User: My target is a phage head-tail adaptor, or possibly one domain of it, and my binder is a nanobody. Where do they meet?

Target: MKIGKMDKRITLLRPIPSEDGYGGFHTDYEEEGKIWAQVIQTNYAEQEAQGTLMNREQLRLKIRPRKDIRRGWQFKLSGEIYEIETVDNTYRDSTTLIVHRYEQGV

Starting nanobody: QVQLQESGGGLVQAGGSLRLSCAASGNTSDISSMGWYRQAPGKEREFVAGIFYDAPAYADSVKGRFTISRDNAKNTVYLQMNSLKPEDTAVYYCAAKKRYSSEEYWGQGTQVTVSS

Folding the sequences together gives this model.
């Protein structure tokens, strides 16, 4: 079945418990499946991360409606990993995701 | 800077329950993880329970007895401790970490004592 303008295949990654000894601050991920998405906006900005300025790529994506995705989930798109920061379910016919990743500047 | 304040510790008989709270204040934006560690006299500090956004994790020794929860609006994490055992006696420390930061924030600890 054709999903209209949803032409990107993403692999969802759900955060799962990690028993990483001291610290408890590592998160593991489990593949939750693959879905279709539409990238509707791409933005770039410099932002400090781990004490260093890095380029922050932010995407706005549209996917079919679902209620299980939460902040902190990730997905793979074209070999890159993005982390979900906002899940917007205000529209009944779609879910909108705001996601980011950091990349080295050129 | 983030400051963490624990509360809810005390003395309880074995089999009893306590609820710990840890409130974060200061620059609390982007705290991705909060959790609890404990240290008994003469022992190393050990992980008890933590929560990454909405995803909880527990040490094996407390699974099924302890429940961690988080109120993101208040930047507060709770540890419900049920079926307490004398070996749960320790100073319990709250900890927090911001996403993409190596810096860890720690509370001063709250004593939990479980009498047999």
């Amino acid at each position: 079945m054709k999903i209209g303008k949803m032409d990107k295949r993403i692999t969802l990654l759900r955060p799962i418990p990690s028993e990483d000894g001291y610290g408890g601050f590592h998160t593991d991920y489990e593949e939750e499946g693959k879905i279709w998405a539409q990238v509707i906006q791409t933005n770039y900005a410099e932002q400090e991360a781990q004490g260093t300025l890095m380029n922050r790529e932010q995407l706005r994506l549209k996917i079919r409606p679902r209620k299980d995705i939460r902040r902190g989930w990730q997905f793979k798109l074209s070999g890159e990993i993005y982390e979900i920061e906002t899940v917007d379910n205000t529209y009944r016919d779609s879910t909108t995701l705001i996601v980011h990743r950091y990349e080295q500047g050129v | 800077q983030v400051q963490l304040q624990e509360s809810g510790g005390g003395l309880v008989q074995a089999g009893g329950s306590l609820r710990l709270s840890c409130a974060a204040s200061g620059n609390t934006s982007d705290i991705s993880s909060m959790g609890w560690y404990r240290q008994a006299p003469g022992k190393e500090r050990e992980f008890v329970a933590g929560i990454f956004y909405d995803a909880p994790a527990y040490a094996d020794s407390v699974k099924g007895r302890f429940t961690i929860s988080r109120d993101n609006a208040k930047n507060t994490v709770y540890l419900q401790m049920n079926s307490l055992k004398p070996e749960d006696t320790a100073v319990y420390y709250c900890a927090a970490k911001k996403r993409y930061s190596s810096e860890e924030y720690w509370g001063q600890g709250t004593q939990v004592t479980v009498s047999s």

Expert: The site spans the target's strands and loops, including Pro17, Phe25, Arg71, Glu83 and His100. Numbering runs sequentially along each chain, not by an antibody scheme. All structures and binding effects here are computed, not measured.

User: In the binder, Phe52 of CDR2 packs on target Pro15, Thr27 and Gly72, while Tyr100 of CDR3 hydrogen-bonds to target Gln50, Glu83 and His100. I only want improvements. Does isoleucine in place of Phe52, with phenylalanine in place of Tyr100, qualify?

Expert: It doesn't; predicted binding drops sharply, with no reliable pose. Losing either the ring at 52 or the hydroxyl at 100 could be responsible.

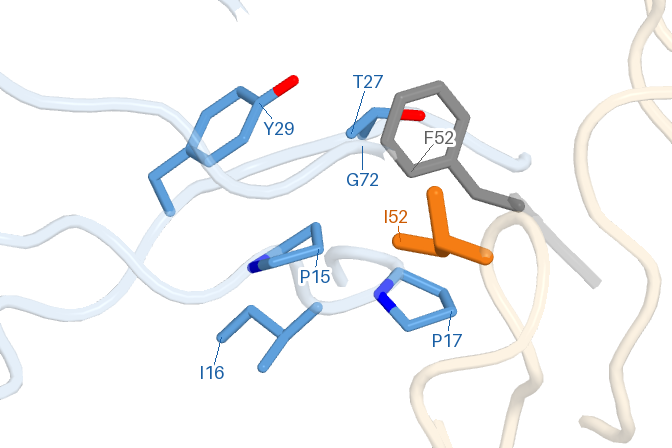
Isoleucine in place of Phe52 near target Pro15, Thr27 and Gly72, with the old side chain gray, the new one orange and target residues blue. Throughout, dashed lines are the polar contacts of just the one model drawn; some don't hold up in repeat predictions, and the text doesn't count them.

User: Binder Lys97 packs on target Phe25, which binder Glu104 only grazes. Choose a label for leucine in place of Lys97, isoleucine in place of Tyr100 and methionine in place of Glu104: beneficial, detrimental or neutral.

Expert: Strongly detrimental, by prediction; the placement becomes uncertain. Isoleucine lacks tyrosine's ring and hydroxyl, but the three mutations can't be separated.

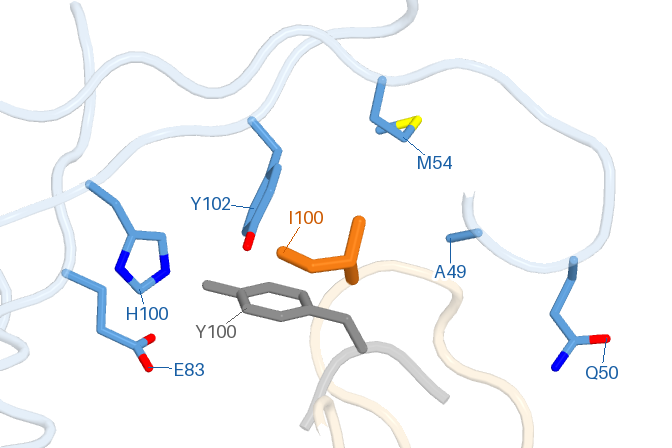
Isoleucine in place of Tyr100, near target Gln50, His100 and Tyr102.

User: Would the nanobody bind better or worse with only serine in place of Phe52, the ring against target Pro15?

Expert: Much worse, apparently, with no convincing modelled complex. A small polar side chain probably cannot replace that broad nonpolar contact.

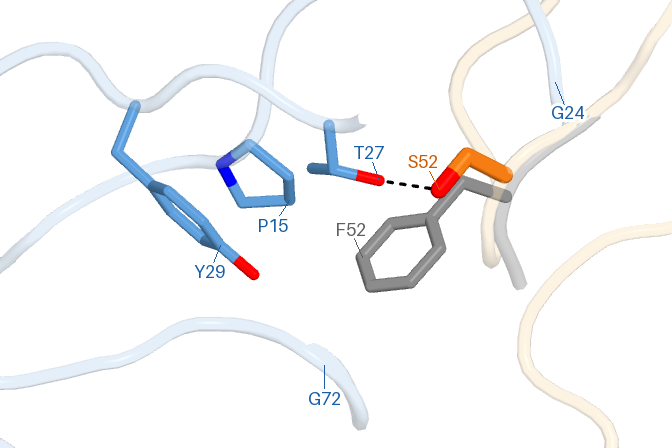
Serine in place of Phe52, near target Pro15, Thr27 and Gly72.

User: Binder Tyr53 lies against target Arg71 and Gly72. Does phenylalanine in its place damage binding?

Expert: It does; predicted binding suffers badly and the pose is unresolved. Only a hydroxyl is removed, and the contacts don't explain its importance.

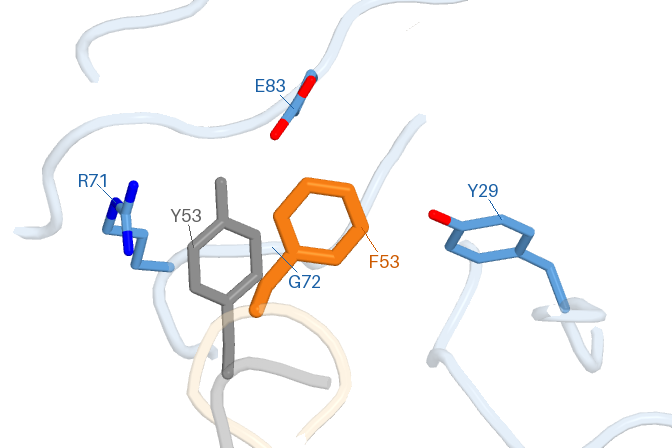
Phenylalanine in place of Tyr53, near target Arg71 and Gly72.

User: Binder Pro56 brushes target Pro17. With glycine in its place, histidine in place of Phe52 and phenylalanine in place of Tyr100, does the variant hold on as well?

Expert: No, it is expected to hold far less well, and has no dependable pose. A more polar ring, a looser loop or the missing hydroxyl might each contribute.

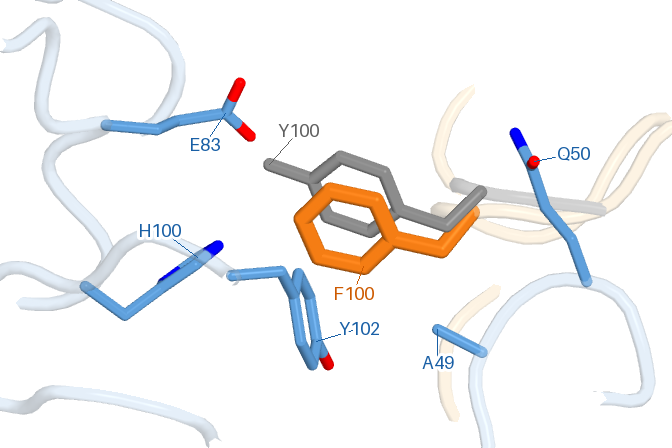
Phenylalanine in place of Tyr100, laid onto the earlier design's pose near target Glu83, His100 and Tyr102.

User: Ala96, in the binder's CDR3, scarcely reaches target Phe25. What does glycine in its place do to affinity?

Expert: It raises predicted affinity, making this the best design so far. Gly96 has no lasting target contact, but binder Phe47 gains packing on target Glu19, and binder Phe52 and Ala55 on target Pro17. Removing the methyl may let the nanobody settle closer.

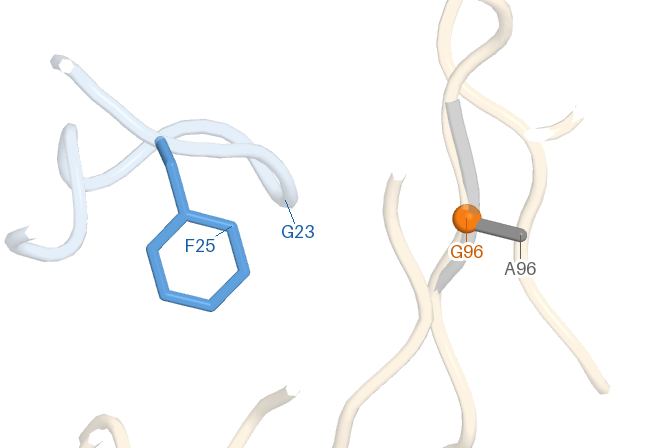
Glycine in place of Ala96, near target Gly23 and Phe25.

User: Keeping Gly96, binder Pro56 still brushes target Pro17, and binder Glu104 has no steady contact. Does serine in place of Pro56, with proline in place of Glu104, qualify as an improvement?

Expert: It qualifies; predicted binding goes up, and both carry forward. Ser56 and Pro104 only graze target Pro17 and Gly23 respectively, while binder Lys97 regains packing on target Phe25. Altered loop shape is plausible, though neither mutation can be credited alone.

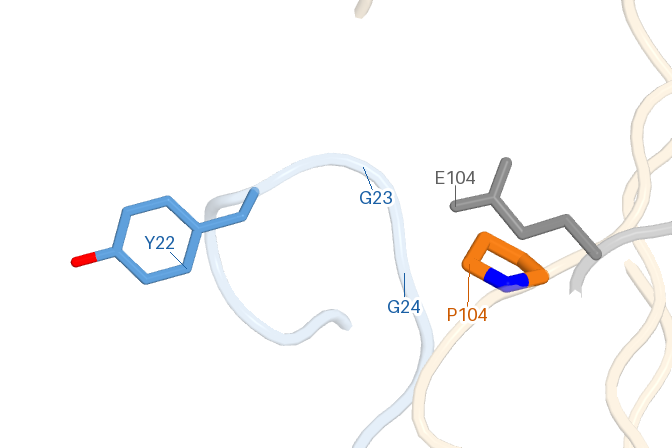
Proline in place of Glu104, near target Tyr22, Gly23 and Gly24.

User: How would you label arginine in place of Tyr53, beside target Arg71, plus aspartate in place of Ser56, beside target Pro17?

Expert: Heavily detrimental in the model, which finds no settled arrangement. The two arginines might repel, though the aspartate could also matter.

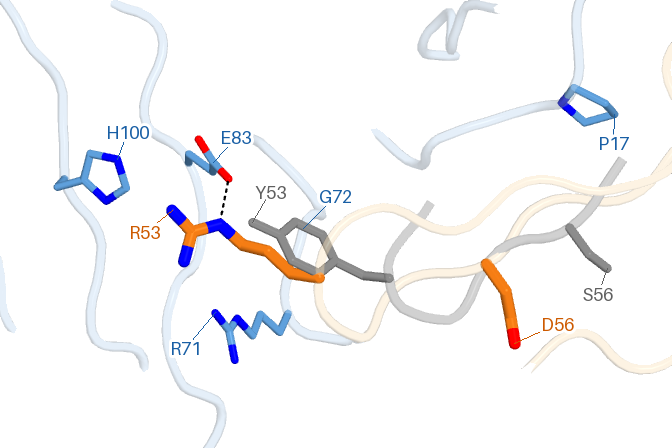
Arginine in place of Tyr53 and aspartate in place of Ser56, near target Pro17, Arg71 and Gly72.

User: Binder Arg99 hydrogen-bonds to target Tyr29 and forms a salt bridge with target Glu83. Is binding better or worse with leucine in its place and isoleucine in place of Tyr53?

Expert: Far worse, as predicted, with no trustworthy pose. Leucine cannot form that bridge, and the ring at 53 goes too.

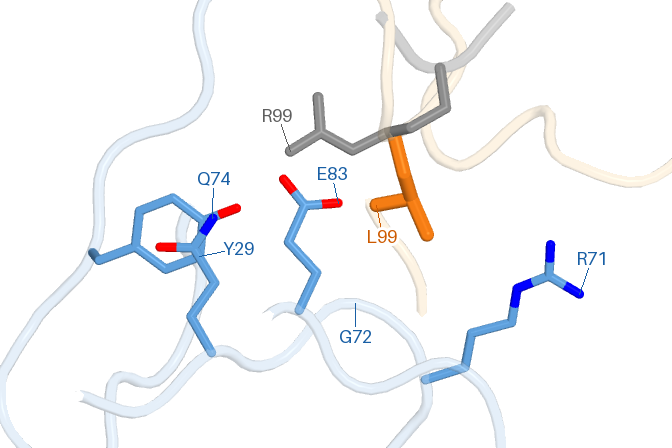
Leucine in place of Arg99, near target Tyr29 and Glu83.

User: Met34, in the binder's CDR1, hardly touches target Phe25. Does tryptophan in its place damage binding?

Expert: It does; computed binding suffers. Tryptophan still only skims Phe25, and binder Asp30 loses a salt bridge to target Arg71. The added bulk may shift CDR1.

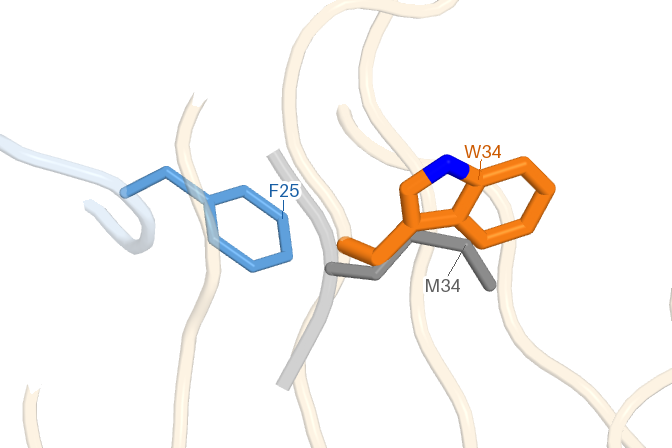
Tryptophan in place of Met34, near target Phe25.

User: Binder Gly35 also skims target Phe25. Does a variant with aspartate in place of Gly35, phenylalanine in place of Tyr53 and valine in place of Tyr100 hold on as well?

Expert: No, its predicted hold is much weaker and its position unclear. Phenylalanine at 53 was already costly alone, so this says little about the others.

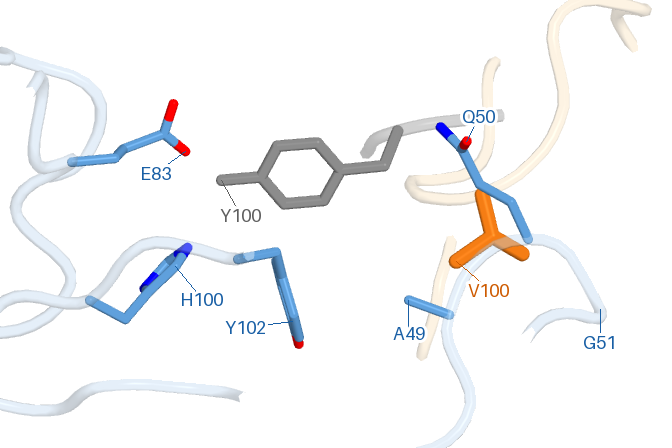
Valine in place of Tyr100, laid onto the earlier design's pose near target Gln50, His100 and Tyr102.

User: Binder Ser33 packs on target Phe25, and binder Pro104 grazes target Gly23. What do asparagine in place of Ser33 and arginine in place of Pro104 do to affinity?

Expert: They leave predicted affinity about unchanged, so neither is kept. Asn33 still meets Phe25, while Arg104 forms a salt bridge with target Asp20 and packs on target Gly24. Lost rigidity or a cost at 33 might offset those contacts.

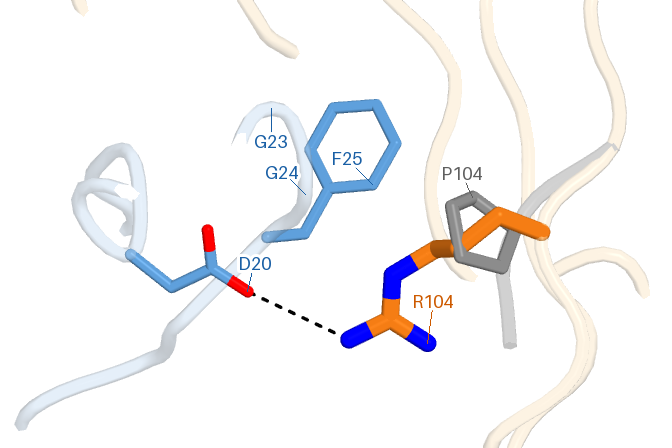
Arginine in place of Pro104, near target Asp20 and Gly24.

User: Binder Phe52 now covers target Pro15, Pro17, Thr27 and Gly72. Does tryptophan in its place, with glutamate in place of the salt-bridging Arg99, count as an improvement?

Expert: It doesn't; predicted binding falls steeply, leaving no credible pose. Glutamate would face the like charge of target Glu83, and tryptophan may be too large.

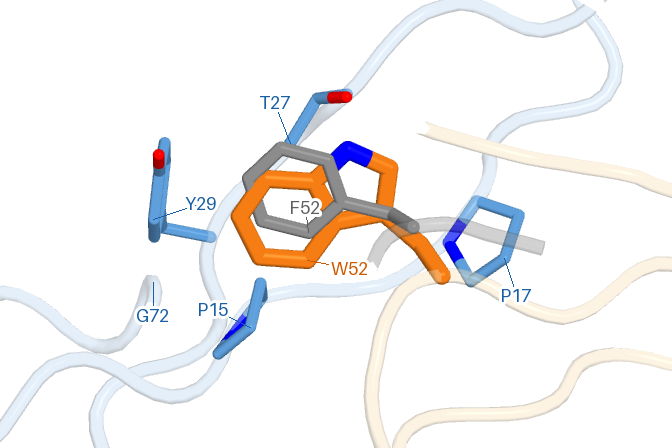
Tryptophan in place of Phe52, near target Pro15, Pro17 and Thr27.

User: Binder Ser33 rests on target Phe25, while binder Asp54 and Ser101 just reach target Arg70 and Gln50 respectively. Which label fits threonine in place of Ser33, serine in place of Asp54 and glycine in place of Ser101?

Expert: Beneficial, by prediction, and all three enter the best design so far. Each keeps similar contacts, and binder Phe47 gains packing on Phe25. A snugger fit around that ring is plausible, but no mutation is isolated.

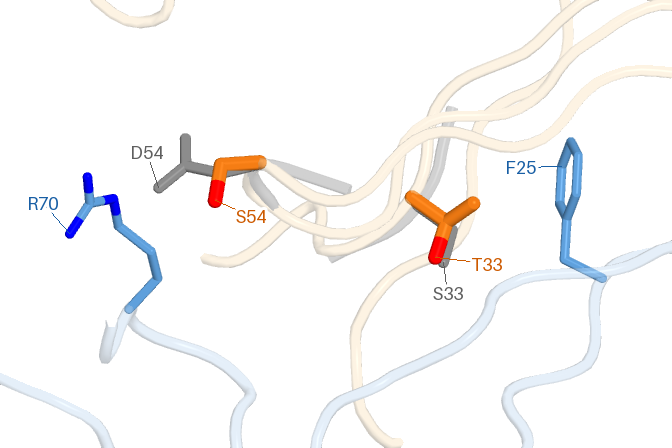
Threonine in place of Ser33 and serine in place of Asp54, near target Phe25 and Arg70.

User: Would it bind better or worse with valine in place of Thr33, against target Phe25?

Expert: Worse, according to the model. Valine still packs there, but binder Tyr37 and Ala95 lose their packing on Phe25. Serine, asparagine and threonine are all polar, suggesting that a polar group helps organize this pocket.

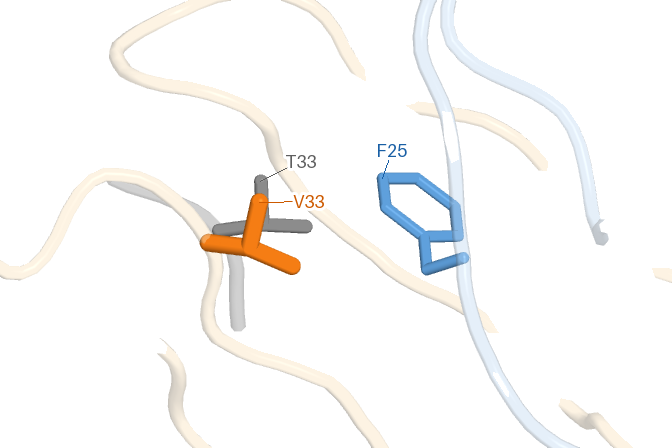
Valine in place of Thr33, near target Phe25.

User: Binder Arg99 packs on and pairs with target Glu83. Does tyrosine in its place damage binding?

Expert: It does; expected binding suffers severely, with no firm pose. This single mutation suggests that arginine's positive charge and reach matter.

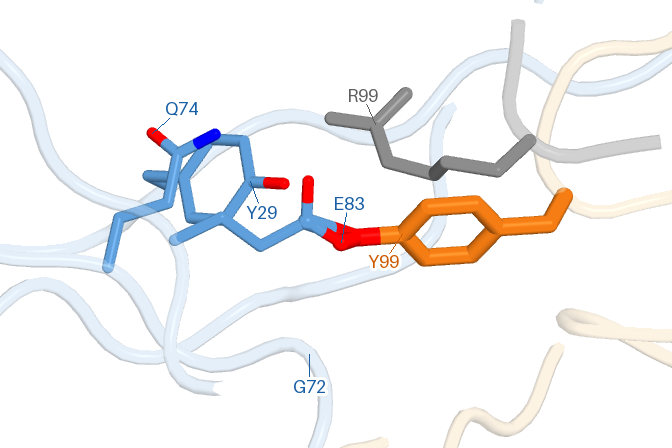
Tyrosine in place of Arg99, near target Tyr29 and Glu83.

User: With glutamate in place of Tyr53, against target Arg71, and leucine in place of Arg99, against target Glu83, does the variant hold on as well?

Expert: No, it is predicted to hold far less well and cannot be placed reliably. Any attraction to Arg71 seemingly fails to offset losing both the ring and the salt bridge.

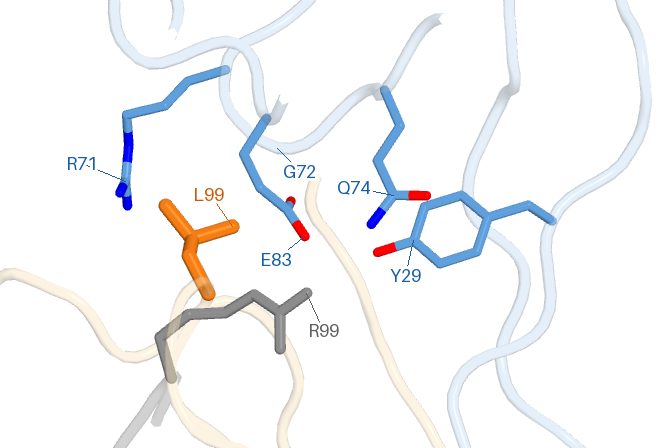
Leucine in place of Arg99, near target Tyr29 and Glu83.

User: Which design is best overall?

Expert: The one carrying Thr33, Ser54, Ser56, Gly96, Gly101 and Pro104. Its predicted binding is far better than the starting nanobody's, with a confidently modelled interface.

Final design: QVQLQESGGGLVQAGGSLRLSCAASGNTSDISTMGWYRQAPGKEREFVAGIFYSASAYADSVKGRFTISRDNAKNTVYLQMNSLKPEDTAVYYCAGKKRYGSEPYWGQGTQVTVSS

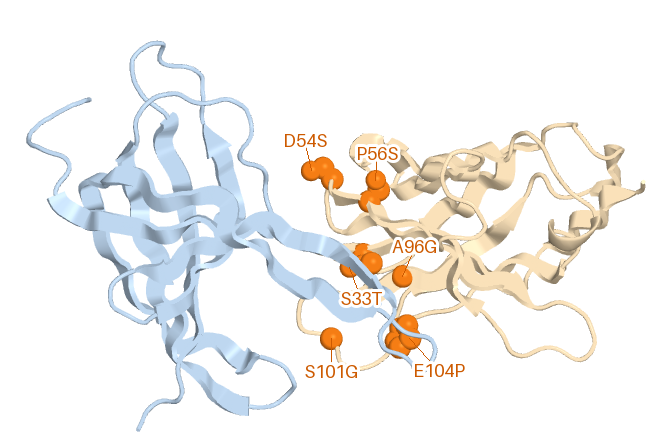
The final complex, with the target pale blue, the binder pale orange and side chains that differ from the start as orange spheres.

User: What does this target want from a binder?

Expert: The predictions favor surrounding target Phe25 with a small polar residue, Thr33, alongside Tyr37, Phe47 and Ala95. They favor phenylalanine at binder 52 over the target's two prolines, tyrosine at 53 against target Arg71, and charge pairs from binder Arg99 to target Glu83 and binder Asp30 to target Arg71. Binder Tyr100 supplies a ring and hydrogen bonding among target Gln50, His100 and Tyr102, though it is never mutated alone.

Predicted gains come mostly from small residues or proline at lightly contacting positions. Avoid tryptophan at 34, valine at 33 and replacing Phe52, Tyr53, Arg99 or Tyr100, since every variant that alters one of those four fares far worse in the model.